# Changing a minibinder against a lipocalin-like protein

Target, a lipocalin-like domain-containing protein from Bacteroidota: MKKLLTYAALLSASIILFSCGGGKKNDPAPEPVGESSWKLGSYTYTRGASAQTNKDGKAGMVVTTSGDGGNHGAYSGSALTIIFNNRGPGKYTLSTTAIMSANPTAALMALNCSIGTAVTTGSVLYSAPVNQSTTADVSIDAQGQYHVKISSPVNVVKKLILGGGIPGAPETTSLTIKDAF

Starting binder, 67 residues: DFYIPEEAFKGKTPYEKQALIFHYMSSLSAQEENLTPEEFEKKKKELEELLKENEKEMKEYEKRKNQ

A model of the two together, with the target as the first chain:
């Protein structure tokens, strides 16, 4: 029987994290926030909201666009989800949650990037398969927030397709992370 | 024990709801080893229904912003 030490339990706590960042602001679309961004293929996404959690040696990070219809090319919304066996700042090998669970003290990270549009119901989740030569760089800032950077392209593949997917979305593409936080 | 809590969506703009749905896509994918194929497909369909409702909400939100 699996218990609350799974990566799924960590991600399920994200409701509270988004609620903690949700000030009461119903004015026009919020300004782009900070220098947090990632690139999927030729499309660059910037952070609208984010949350991090760290429990029992496992860390999770979700970084999402605000979906404000900014210049994201054909895809107007994205979420970057990062899960890692927290061994502190340093380099992490890209892996799967299954391998991470089997190796809880190894500096391993699972990397997922979803996309959607504001005009259709379809969505695609891309995941990084194992055996990438590129590593992720993790640091901690003065406020105690983790930062994830991936400066060289990571190969990502469609892992989950909802609502018929997105026409024209490729089966494989590349992902870089300028700074996720 | 994957689930999509209704209270997470309260008070959110349609774009914030879209972002939460994308988050739950990733959470579902991470849960695959803990779910039977039947359970996984059921949760996938729940997310698809949320995306359908969210599309309608985003369109309505954009109309009201332009008034």
């Amino acid at each position: 029987m699996k218990k609350l030490l799974t990566y799924a339990a960590l991600l399920s706590a994200s409701i509270i994290l988004f609620s903690c960042g949700g000030g009461k602001k119903n004015d026009p679309a919020p300004e782009p926030v900070g220098e947090s961004s990632w690139k999927l293929g030729s499309y660059t996404y910037t952070r609208g909201a984010s949350a991090q959690t760290n429990k029992d040696g496992k860390a999770g990070m979700v970084v999402t666009t605000s979906g404000d219809g900014g210049n994201h090319g054909a895809y107007s919304g994205s979420a970057l989800t990062i899960i890692f066996n927290n061994r502190g700042p340093g380099k992490y090998t890209l892996s799967t949650t299954a391998i991470m669970s089997a190796n809880p003290t190894a500096a391993l990270m699972a990397l997922n990037c979803s996309i959607g549009t504001a005009v259709t119901t379809g969505s695609v989740l891309y995941s990084a398969p194992v055996n990438q030569s590129t590593t992720a760089d993790v640091s901690i800032d003065a406020q105690g927030q983790y930062h994830v950077k991936i400066s060289s392209p990571v190969n990502v593949v469609k892992k989950l397709i909802l609502g018929g997917g997105i026409p024209g979305a490729p089966e494989t593409t590349s992902l870089t992370i300028k700074d996720a936080f | 024990d994957f689930y999509i809590p209704e209270e997470a969506f309260k008070g959110k703009t349609p774009y914030e709801k879209q972002a939460l749905i994308f988050h739950y896509m990733s959470s579902l994918s991470a849960q695959e080893e803990n779910l039977t194929p039947e359970e996984f497909e059921k949760k996938k369909k729940e997310l698809e229904e949320l995306l359908k409702e969210n599309e309608k909400e985003m369109k309505e939100y954009e109309k009201r912003k332009n008034q």

The site spans the target's N-terminal helix, strands rich in serine and threonine, and a hydrophobic patch at L160 and L162. Binder helix 1 lies against the target's helix and strands, while helix 2 covers the patch. Every structure here is computed, and every verdict on binding comes from a prediction rather than a measurement.

## Round 1: Q18R

Problem: What does arginine do at position 18 in binder helix 1?

Solution: Q18R lowers predicted affinity. Arginine keeps glutamine's hydrogen bond to the target's T117 backbone, but the binder shifts and loses packing against T64, G77 and I115, perhaps to accommodate the longer side chain.

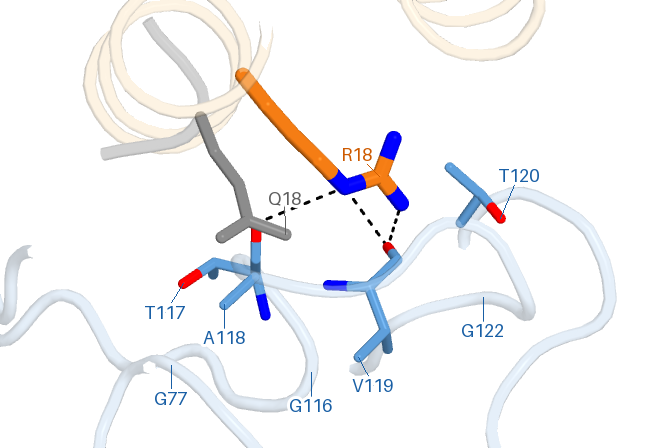
Q18R near target T117 and G77, with the old side chain gray, the new one orange and target residues blue. Each close-up shows one of several predicted models, with close polar atoms joined by dashes; the text follows the consensus of the predictions, so the two can differ.

## Round 2: Y15G, S29E, A30S

Problem: How do these helix 1 changes fare together?

Solution: They underperform in silico. Originally, binder Y15 rests against target G67, while binder S29 and A30 only graze the surface. The variant cannot be placed reliably, and no single change can be blamed.

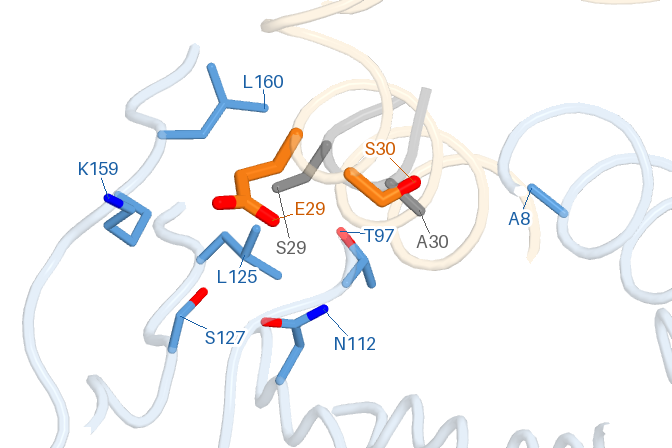
S29E and A30S near target T97, L125 and K159.

## Round 3: Y15S

Problem: Can serine replace the binder's Y15?

Solution: Y15S is predicted to bind more weakly. No dependable complex emerges, suggesting that the ring's contact with target G67 helps seat helix 1.

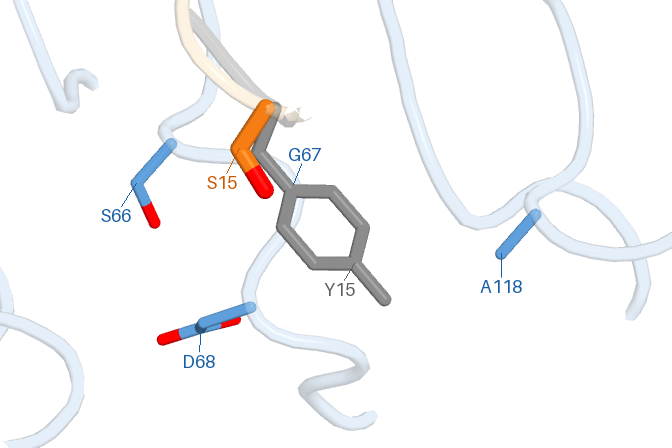
Y15S overlaid on the earlier pose, near target G67 and D68.

## Round 4: K44Y

Problem: What follows when this helix 2 lysine becomes tyrosine?

Solution: Predicted affinity falls sharply with K44Y. Lysine lies against target L160 and L162, where a rigid ring may fit less easily, though the variant's placement is uncertain.

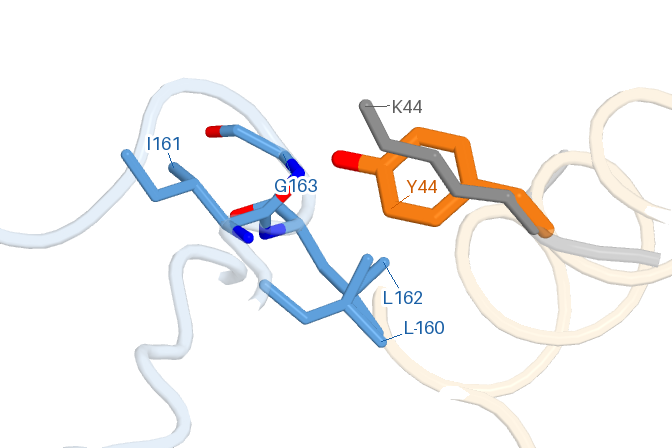
K44Y overlaid on the earlier pose, near target L160 and L162.

## Round 5: A19K

Problem: How does helix 1 respond to lysine at position 19?

Solution: A19K is predicted to be very damaging, leaving no trustworthy arrangement. Alanine sits against target T64, probably with too little room for a long, charged replacement.

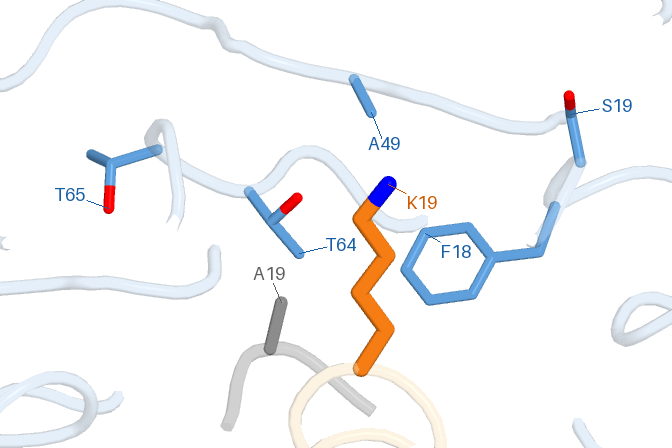
A19K near target T64 and T65.

## Round 6: S26W

Problem: What does tryptophan do at position 26 of helix 1?

Solution: S26W weakens predicted binding. The ring reaches target I83, T97 and N112, but serine's hydrogen bond to T81 disappears and the binder shifts off G67, T64 and G77. The added packing apparently cannot compensate.

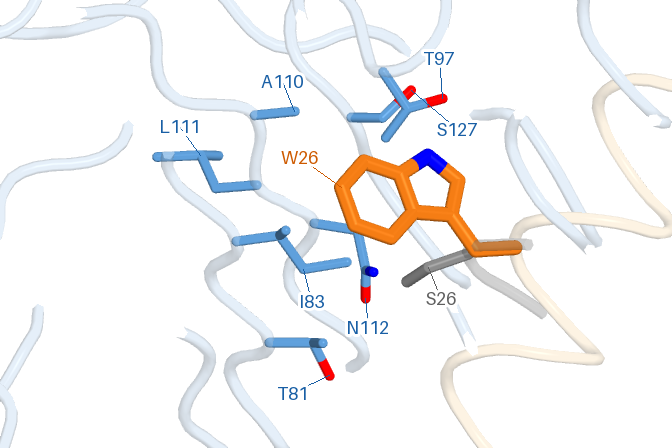
S26W near target T81, I83 and N112.

## Round 7: L28R

Problem: Can this helix 1 leucine give way to arginine?

Solution: L28R underperforms severely in silico, with no reliable placement. Leucine only brushes target L160, so the contacts do not explain the drop.

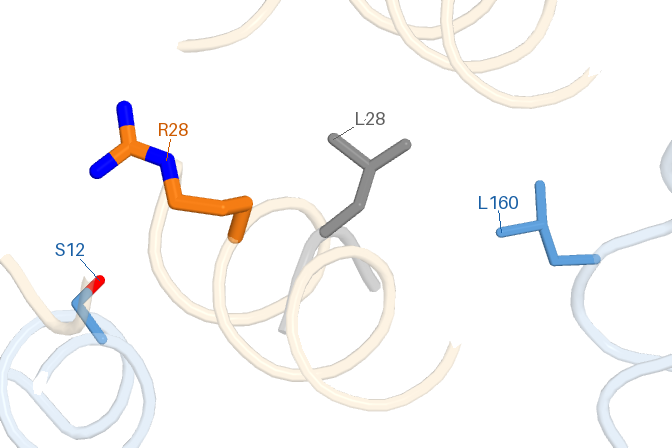
L28R overlaid on the earlier pose, near target S12 and L160.

## Round 8: S26I

Problem: How does isoleucine compare with the binder's S26?

Solution: S26I is predicted to bind far more weakly, and its position is unresolved. The branched, nonpolar side chain cannot reproduce serine's hydrogen bond to target T81, which may contribute.

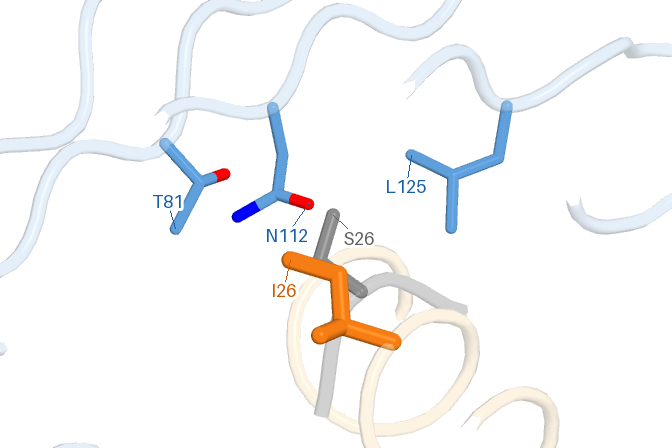
S26I near target T81, N112 and L125.

## Round 9: A30G, E33R, E55Q

Problem: What comes of changing both helices at once?

Solution: Predicted affinity falls steeply. In the current lead, still the starting design, A30 and E33 hardly reach the target, while E55 meets target T120 and T121. The variant has no convincing fit. Glycine may loosen helix 1, but the effects cannot be separated.

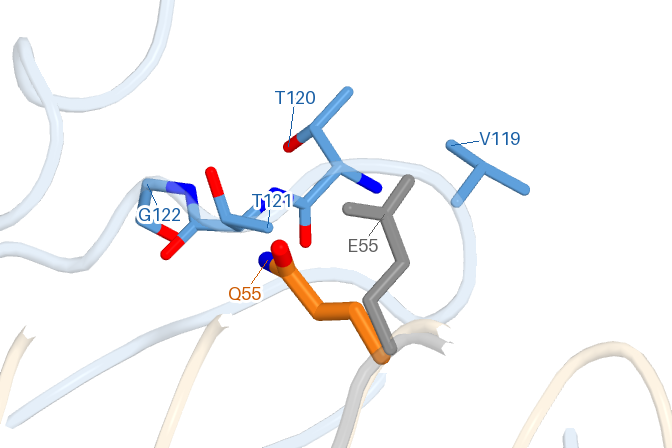
E55Q overlaid on the earlier pose, near target T120 and T121.

## Round 10: M25Q, S27M, S29F

Problem: What happens when polar and nonpolar groups are redistributed along helix 1?

Solution: The combination is predicted to bind more tightly and becomes the current lead. Binder Q25 keeps methionine's packing against target L125, L160 and L162, adding hydrogen bonds to S114, S123 and the L160 backbone. Binder M27 extends beyond target L11 to Y7 and L10. Binder F29 covers target L125, S127 and K159, a surface serine scarcely reached.

Together these gains seem to outweigh lost hydrogen bonds to target T81 and the L11 backbone, though no change earns the credit alone.

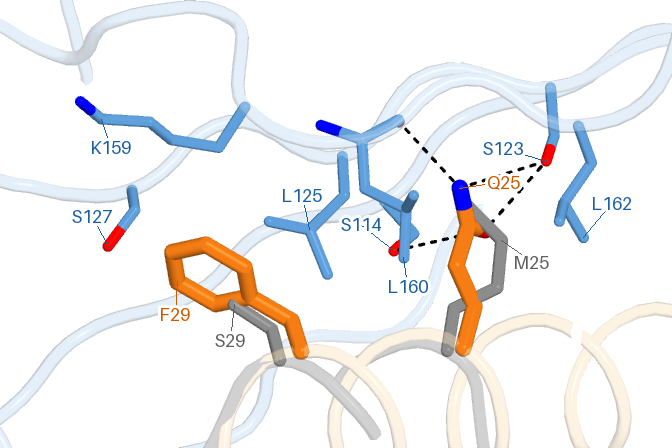
M25Q and S29F near target S114, S123, L125 and K159.

## Round 11: L20F, E33I, L51Q

Problem: How does the current lead respond to these changes across both helices?

Solution: Predicted binding is much weaker. Binder position 20 loses its faint contact with target L17, and I33 gives up glutamate's salt bridge to target K3. Binder Q51 trades packing against target G122 and L162 for a hydrogen bond to S123. The binder also shifts, so several losses may contribute.

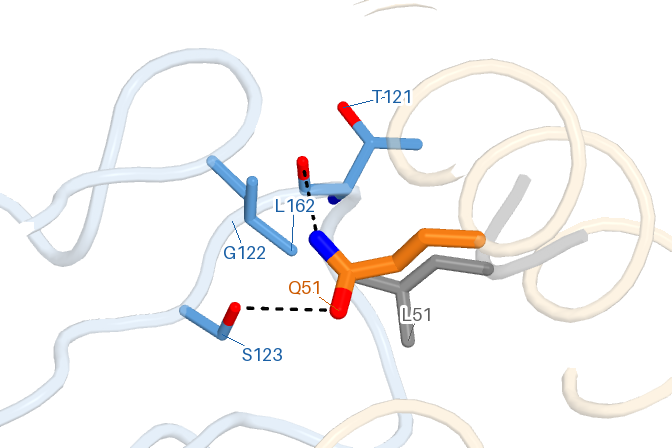
L51Q near target G122, S123 and L162.

## Round 12: E7M, K12Y, S26L

Problem: What if two loop changes accompany leucine in helix 1?

Solution: The set is predicted to be highly damaging. In the current lead, E7, K12 and S26 touch target F18, G21 and T81 respectively, whereas the variant cannot be positioned with confidence. This echoes the other hydrophobic replacements at 26, although the loop changes may also matter.

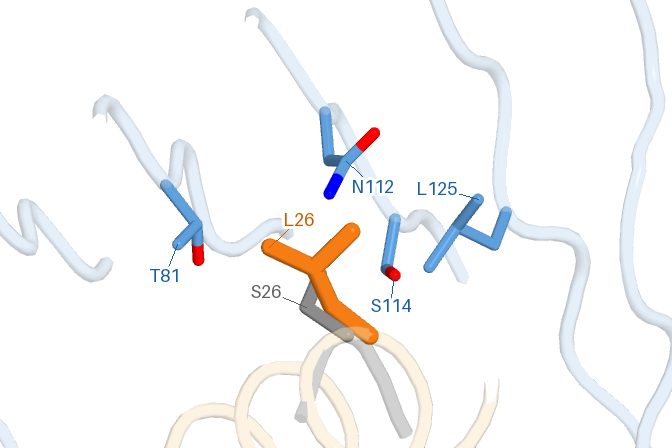
S26L overlaid on the earlier pose, near target T81 and N112.

## Round 13: F22L

Problem: Can leucine stand in for this helix 1 phenylalanine?

Solution: F22L outperforms in silico and is carried forward. Leucine gives up target S123 but keeps contact with G77, S78 and S114 through G116, and binder S26 regains its hydrogen bond to target T81. The smaller side chain may let the helix settle better against the strands.

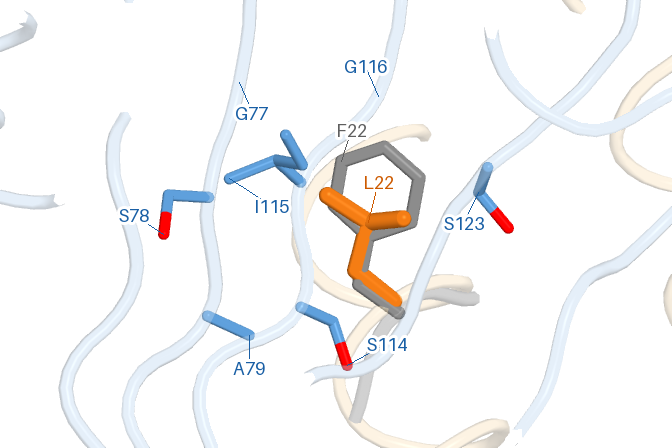
F22L near target G77, S78, S114 and G116.

## Round 14: M27V

Problem: What does a shorter side chain do at position 27 of helix 1?

Solution: M27V is predicted to be tolerated, with binding about level, so the current lead keeps methionine. Valine retains target L11 but loses Y7 and S14, suggesting that the longer reach is dispensable.

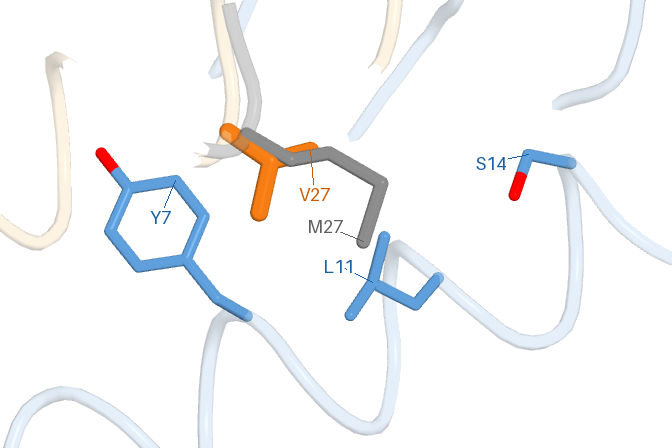
M27V near target Y7, L11 and S14.

## Round 15: L22R, H23N, F29Y

Problem: How does this trio of polar replacements in helix 1 fare?

Solution: Predicted affinity drops heavily, with no credible bound arrangement. In the current lead, L22 and F29 lie against the target's strands and H23 hydrogen-bonds to target S14. Burying a charge at 22 is a plausible cause, but is not tested alone.

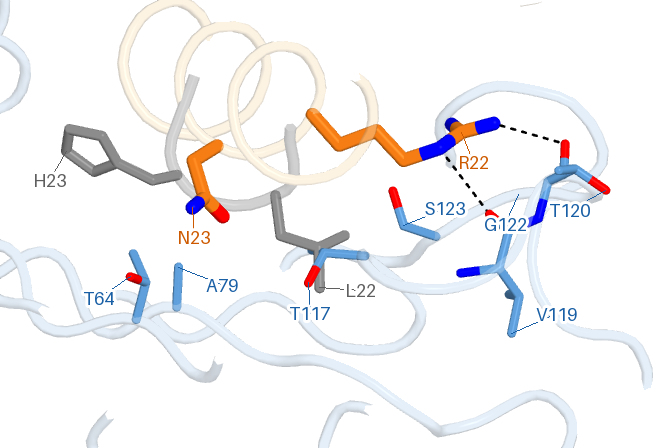
L22R and H23N near target T64, A79 and T117.

## Round 16: S26N

Problem: What does an amide do at binder position 26?

Solution: S26N is predicted to be advantageous and joins the current lead. Serine hydrogen-bonds to target T81 and N112. Asparagine bonds to the T81 and S114 side chains and the backbones of A79, N112 and S114. Its compact amide both donates and accepts hydrogen bonds, which probably suits this polar spot better than the hydrophobic replacements do.

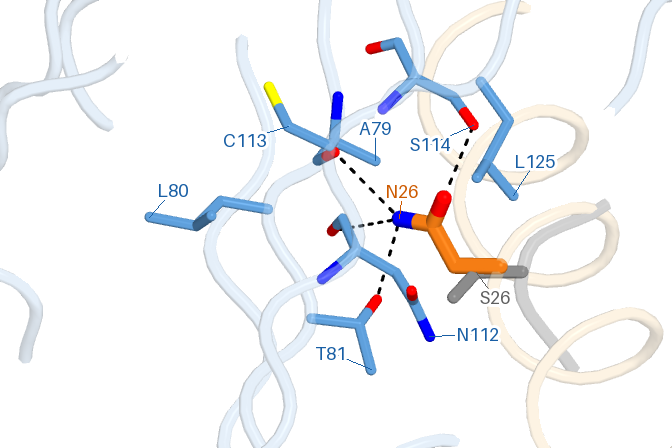
S26N near target A79, T81, N112 and S114.

## Round 17: H23M, Q31I, E33N

Problem: What follows from making helix 1 less polar?

Solution: Predicted binding is about the same, and the current lead stays. Binder M23 loses histidine's hydrogen bonds to target S14 and T81 but lies against S12, V62 and T64. Binder I31 reaches target L4 and L5, which glutamine did not, while N33 loosens contact with target A98. Gains and losses may cancel.

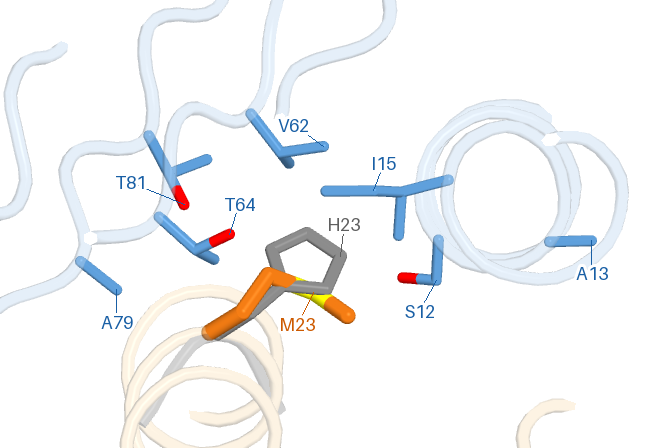
H23M near target S12, V62 and T64.

## The resulting design

The best design carries F22L, M25Q, S26N, S27M and S29F, and is predicted to bind far more tightly than the start.

Final sequence: DFYIPEEAFKGKTPYEKQALILHYQNMLFAQEENLTPEEFEKKKKELEELLKENEKEMKEYEKRKNQ

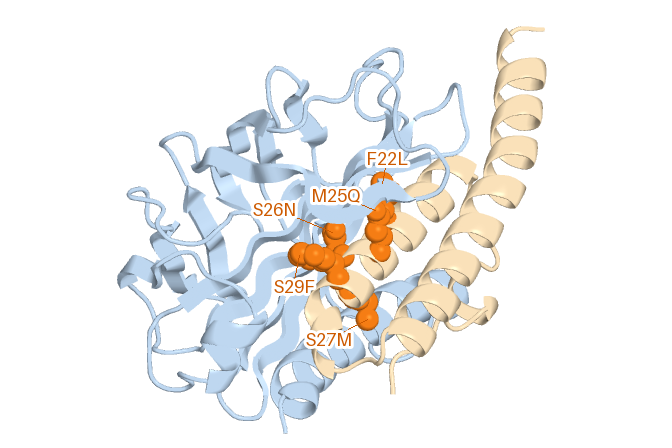
The final complex, with the target pale blue, the binder pale orange and changed side chains as orange spheres.

## What this target wants

The predictions favor a helix 1 that combines close packing with hydrogen bonds to the target's strands. The clearest preferences are leucine at binder position 22 and asparagine at 26. Binder Q25, M27 and F29 are favored as a group, with valine tolerated at 27. Around them, the predictions favor keeping the binder's aromatic Y15, polar Q18, small A19 and nonpolar L28. On helix 2, flexible K44 and nonpolar L51 cover the patch around target L162.

The predictions argue against bulky hydrophobic residues at binder position 26, long positive side chains at 18, 19 or 28, and tyrosine at 44.